Researcher: The target is a TIGR02450 family Trp-rich protein from Gammaproteobacteria: MNRIHPKALYGSKWTKTHVEGKERHFMVIDVEFDENQKVTRCLIQAVINHRLFPIDWRELKNQENWIMGWK

The starting antibody Fv is: VH: QVQLVQSGAEVKKPGASVKVSCKASGYIFINFPMHWVRQAPGQGLEWMGRIIPQLDVTKYAPRLQDRVTMTRDTSTSTVYMELSSLRSEDTAVYYCARLPLFGELSGGGRDYWGQGTTVTVSS VL: DVVMTQSPLSLPVTLGQPASISCKSSQSLLESDGDTPLNWFQQRPGQSPRRLIYKASNRDSGVPDRFSGSGSGTDFTLKISRVEAEDVGVYYCMQLTFKSTTFGQGTRLEIK

Where does it sit?

Modeller: Across strands carrying Lys13, Met27 to Val31, Leu43 and His50 to Leu52, plus neighboring loops. Target residues have no prefix, while H: and L: mark the antibody's heavy and light chains, each numbered sequentially. All structures and outcomes here are computed, and none has been checked by experiment. Each variant is compared with the parent, the best design so far.

Researcher: What about H:Asp56 to Gly with L:Ser32 to Asp?

Modeller: H:Asp56 has no stable target contact, and L:Ser32 grazes Ala8. The ranking hardly moves, so the parent stays. The replacements are equally peripheral, though H:Leu101 and H:Leu105 lose some packing.

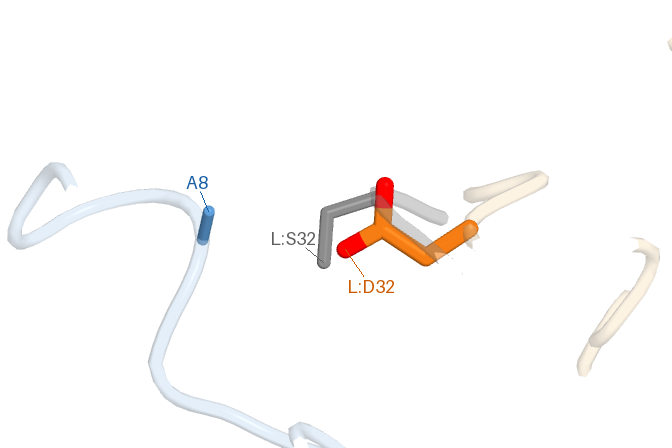
L:Ser32 to Asp beside Ala8, with the old side chain gray, the new one orange and the target blue. Dashes in these pictures mark polar contacts in a single prediction; the text counts only contacts that most of the models share.

Researcher: And H:Val57 to Ile?

Modeller: The valine rests against Arg41. This variant ranks about level and is not kept. Isoleucine meets the same residue, so its extra carbon seems to add little.

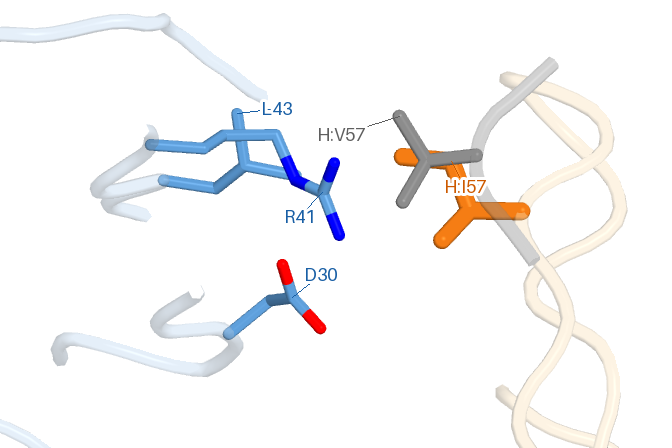
H:Val57 to Ile near Asp30, Arg41 and Leu43.

Researcher: What does H:Leu55 to Phe do?

Modeller: The leucine lies against Leu43 and Pro54. The variant ranks far higher and becomes the parent. Phenylalanine keeps those partners and adds Leu52. Its broad ring probably covers this hydrophobic patch better, outweighing the loss of a hydrogen bond from H:Gln54.

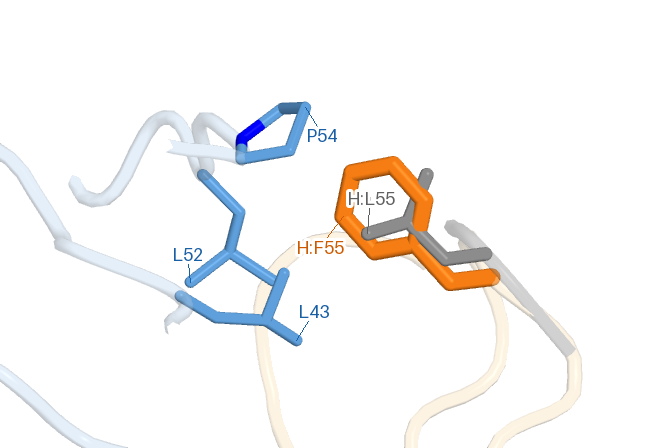
H:Leu55 to Phe with Leu43, Leu52 and Pro54.

Researcher: How about H:Gln54 to Met with H:Phe55 to Trp?

Modeller: H:Gln54 touches Leu52, and H:Phe55 covers that same patch. The calculation strongly disfavors the pair. Methionine still meets Leu52, and tryptophan even adds Phe53, so lost packing is no explanation. The larger ring may fit awkwardly, but either mutation could be responsible.

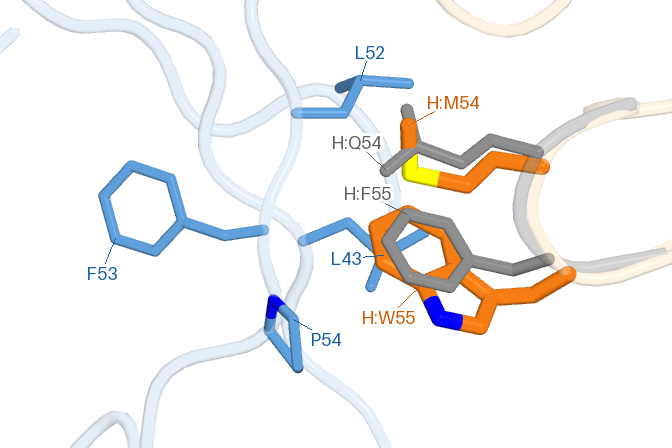
H:Gln54 to Met and H:Phe55 to Trp with Leu43, Leu52, Phe53 and Pro54.

Researcher: And H:Phe55 to Met alone?

Modeller: Replacing the ring that spans Leu43, Leu52 and Pro54 ranks lower. Methionine misses Pro54, and polar contacts gained elsewhere do not compensate. The patch seems to suit a flat ring better than a flexible chain.

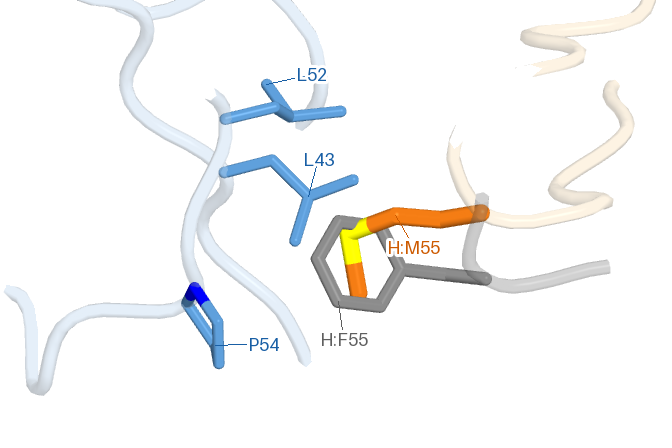
H:Phe55 to Met with Leu43, Leu52 and Pro54.

Researcher: What happens with H:Lys59 to Phe?

Modeller: In this parent the lysine only brushes Val31 and Glu32. The variant ranks far lower. Phenylalanine finds no lasting partner. Such slight contacts hardly explain the drop, though a positive charge may be useful near Asp30 and Glu32.

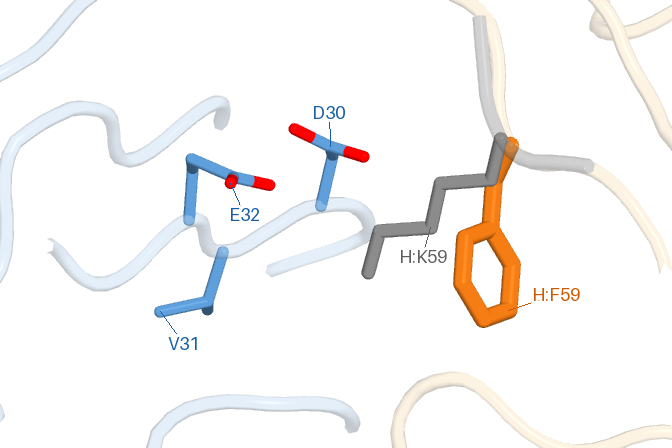
H:Lys59 to Phe near Asp30, Val31 and Glu32.

Researcher: Take H:Phe55 to Thr with L:Asp35 to Pro.

Modeller: H:Phe55 sits on the hydrophobic patch, and L:Asp35 forms a salt bridge with Lys13. This pair is heavily disfavored. The complex cannot be placed reliably, leaving the new contacts unknown. Threonine is small for the patch and proline has no charge, so either or both could matter.

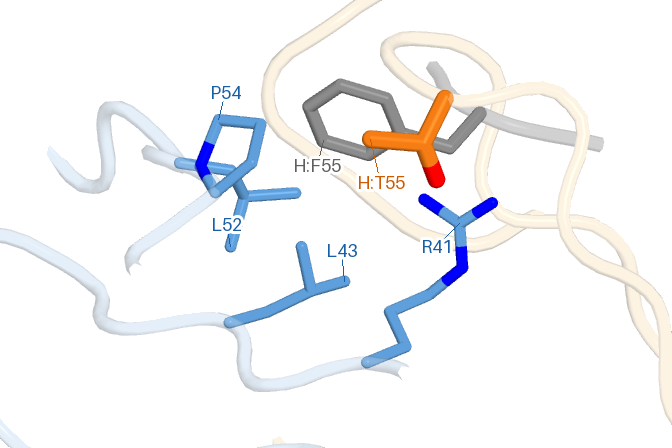
H:Phe55 to Thr with Arg41, Leu43, Leu52 and Pro54.

Researcher: What about H:Gly108 to Asp?

Modeller: The glycine backbone hydrogen-bonds to His50. The mutation is favored and carried forward. Aspartate has no persistent target contact, so the interface does not explain the gain. Replacing a flexible glycine might restrain this loop, CDR-H3.

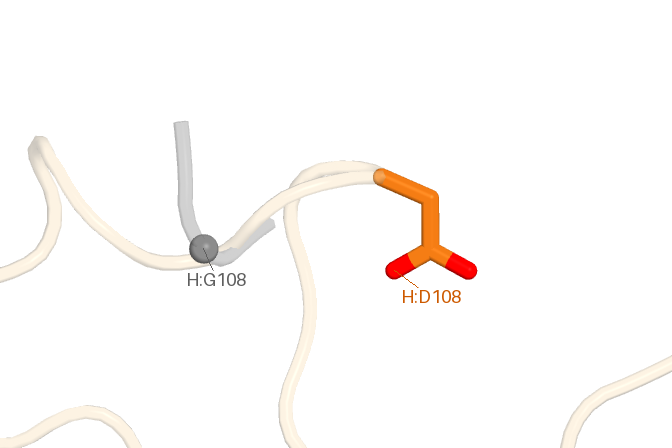
H:Gly108 to Asp, with the old binder overlaid on the new pose and no target residue close enough to draw.

Researcher: And H:Asn31 to Asp with H:Glu104 to Asp?

Modeller: H:Asn31 touches His50 and hydrogen-bonds to the Asn49 backbone, while its own backbone bonds to Gln45. H:Glu104 pairs with Lys13 and lies against Trp70. The variant ranks much lower. The pose shifts, H:Asp31 keeps only the Gln45 bond, and H:Asp104 disengages. Aspartate lacks asparagine's hydrogen-bond donor and glutamate's reach, and either shortfall could contribute.

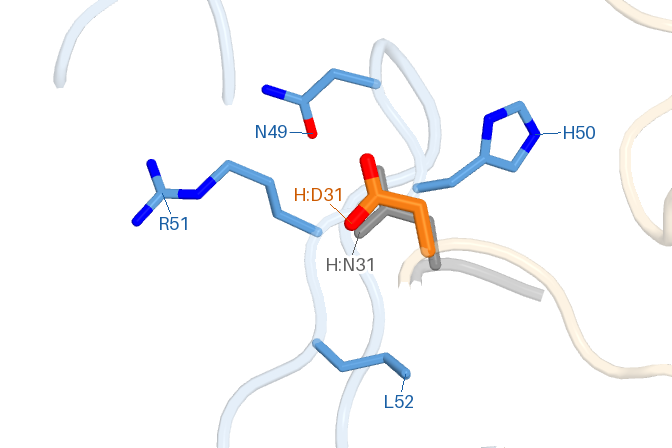
H:Asn31 to Asp near Asn49, His50, Arg51 and Leu52.

Researcher: How does H:Gly107 to Leu fare?

Modeller: That glycine just grazes His50. The calculation disfavors the change, and the parent stays. Leucine makes no stable contact here, so it may add an exposed hydrophobic group for no return.

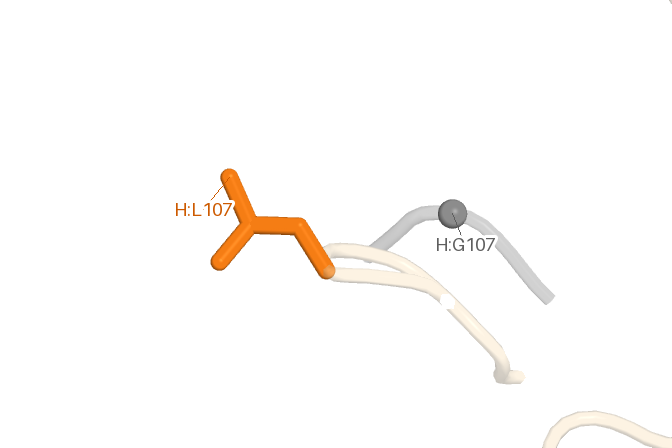
H:Gly107 to Leu, with the old binder overlaid on the new pose and no target residue close enough to draw.

Researcher: What about H:Pro100 to Asn with L:Phe98 to Pro?

Modeller: H:Pro100 has no regular partner on the target, while L:Phe98 touches Tyr10 and Phe33. Together the mutations rank higher, and both enter the parent. H:Asn100 brushes His50, and L:Pro98 settles against Tyr10, Gly11, Met27 and Ile29. The compact proline may let its loop sit closer, or removing the other proline may free CDR-H3. Their effects cannot be separated.

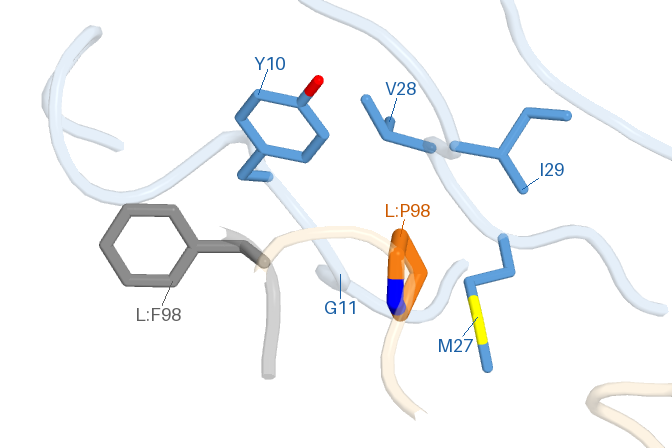
L:Phe98 to Pro near Tyr10, Gly11, Met27 and Ile29, with the old binder overlaid on the new pose.

Researcher: And H:Gly107 to Leu on this parent, with L:Thr101 to Val?

Modeller: The glycine now lightly touches Ile48, and L:Thr101 has no lasting contact. The pair is favored and becomes the parent. H:Leu107 packs against Ile48, their backbones hydrogen-bond, and H:Arg50 gains a bond to the Ile29 backbone. Leucine was disfavored earlier, so it may pay only when the loop can bring it to Ile48. L:Val101 stays off the target but could contribute indirectly.

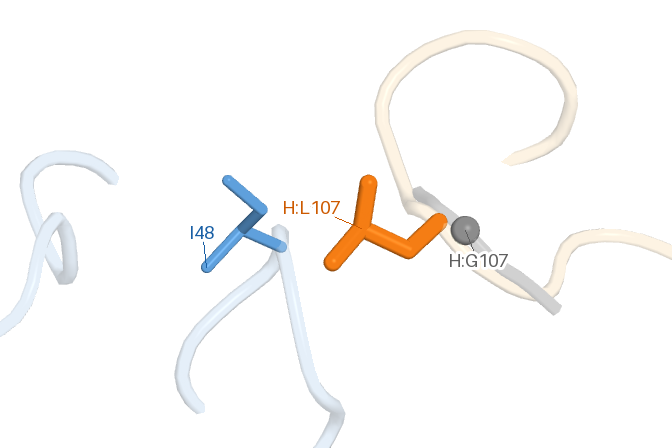
H:Gly107 to Leu beside Ile48.

Researcher: Consider H:Phe102 to Ile with L:Pro98 to Leu.

Modeller: H:Phe102 nestles among Met27, Gln45, Val47, His50 and Trp70, and L:Pro98 meets Tyr10, Met27 and Ile29. This variant ranks far below the parent. Isoleucine takes over the proline's partners, while L:Leu98 lies on Tyr10, Val31 and Phe33, and H:Arg50 loses hydrogen bonds. Vacating the ring's site is a plausible cost, though neither mutation is isolated.

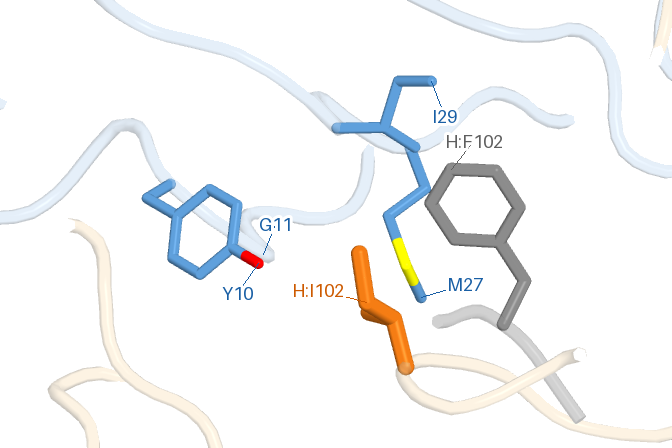
H:Phe102 to Ile near Tyr10, Gly11, Met27 and Ile29, with the old binder overlaid on the new pose.

Researcher: What of H:Phe102 to Gln with H:Ser106 to Trp?

Modeller: H:Phe102 fills that same site, and H:Ser106 touches Ile48 and His50. The combination is strongly disfavored. In a shifted pose, glutamine retains only Met27, and tryptophan leans on Gln45 and His50. Losing the phenylalanine ring may again be costly, and the added bulk may also displace the loop.

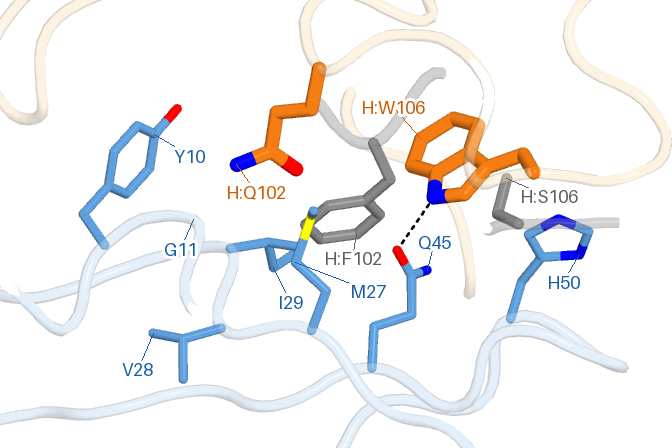
H:Phe102 to Gln and H:Ser106 to Trp near Met27, Gln45 and His50, with the old binder overlaid on the new pose.

Researcher: And H:Phe32 to Tyr?

Modeller: The phenylalanine rests on His50. The ranking is essentially unchanged, so the parent is retained. Tyrosine keeps the packing and adds a hydrogen bond to His50, which perhaps only replaces one with water.

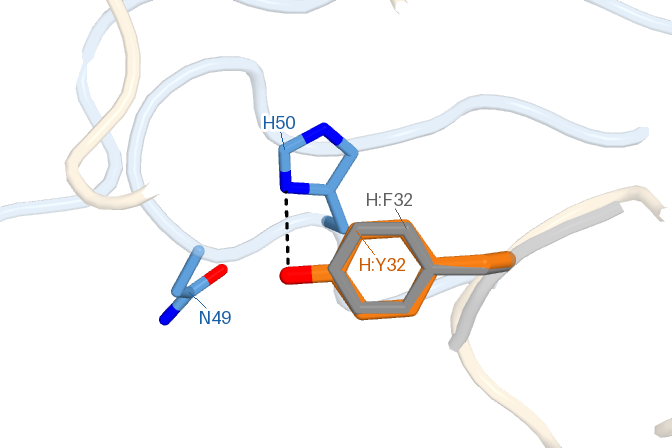
H:Phe32 to Tyr beside Asn49 and His50.

Researcher: Which design is best overall?

Modeller: The one combining H:Leu55 to Phe, H:Pro100 to Asn, H:Gly107 to Leu, H:Gly108 to Asp, L:Phe98 to Pro and L:Thr101 to Val. It ranks far above the start, with a confidently predicted interface. Its sequence is: VH: QVQLVQSGAEVKKPGASVKVSCKASGYIFINFPMHWVRQAPGQGLEWMGRIIPQFDVTKYAPRLQDRVTMTRDTSTSTVYMELSSLRSEDTAVYYCARLNLFGELSLDGRDYWGQGTTVTVSS VL: DVVMTQSPLSLPVTLGQPASISCKSSQSLLESDGDTPLNWFQQRPGQSPRRLIYKASNRDSGVPDRFSGSGSGTDFTLKISRVEAEDVGVYYCMQLTPKSVTFGQGTRLEIK

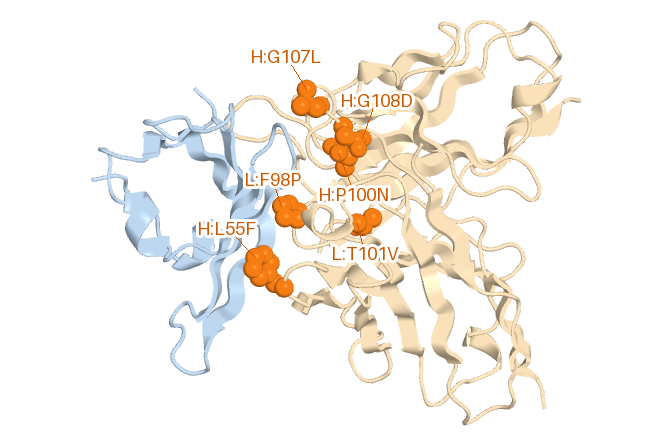
The final complex, with the target pale blue, the binder pale orange and side chains that differ from the start as orange spheres.

Researcher: What does this target want from a binder?

Modeller: The predictions most clearly favor phenylalanine at H:55, over Leu43, Leu52 and Pro54. Paired mutations also suggest keeping phenylalanine at H:102 among Met27, Val47 and Trp70, a compact proline at L:98 by Tyr10 and Ile29, and leucine at H:107, provided it reaches Ile48.

Around that packing, the favored design matches charges: L:Glu31, L:Asp33 and L:Asp35 surround Lys13, and H:Arg50 pairs with Asp30. It keeps lysine at H:59, now against Tyr10, and meets His50 with the neutral amides of H:Asn31 and H:Asn100 and an aromatic ring at H:32.

The calculation disfavors nonaromatic replacements at H:55 and phenylalanine at H:59. Variants that lose the H:102 ring, introduce tryptophan at H:55 or H:106, or put aspartate at both H:31 and H:104 also rank far lower, although each of those results reflects two mutations together.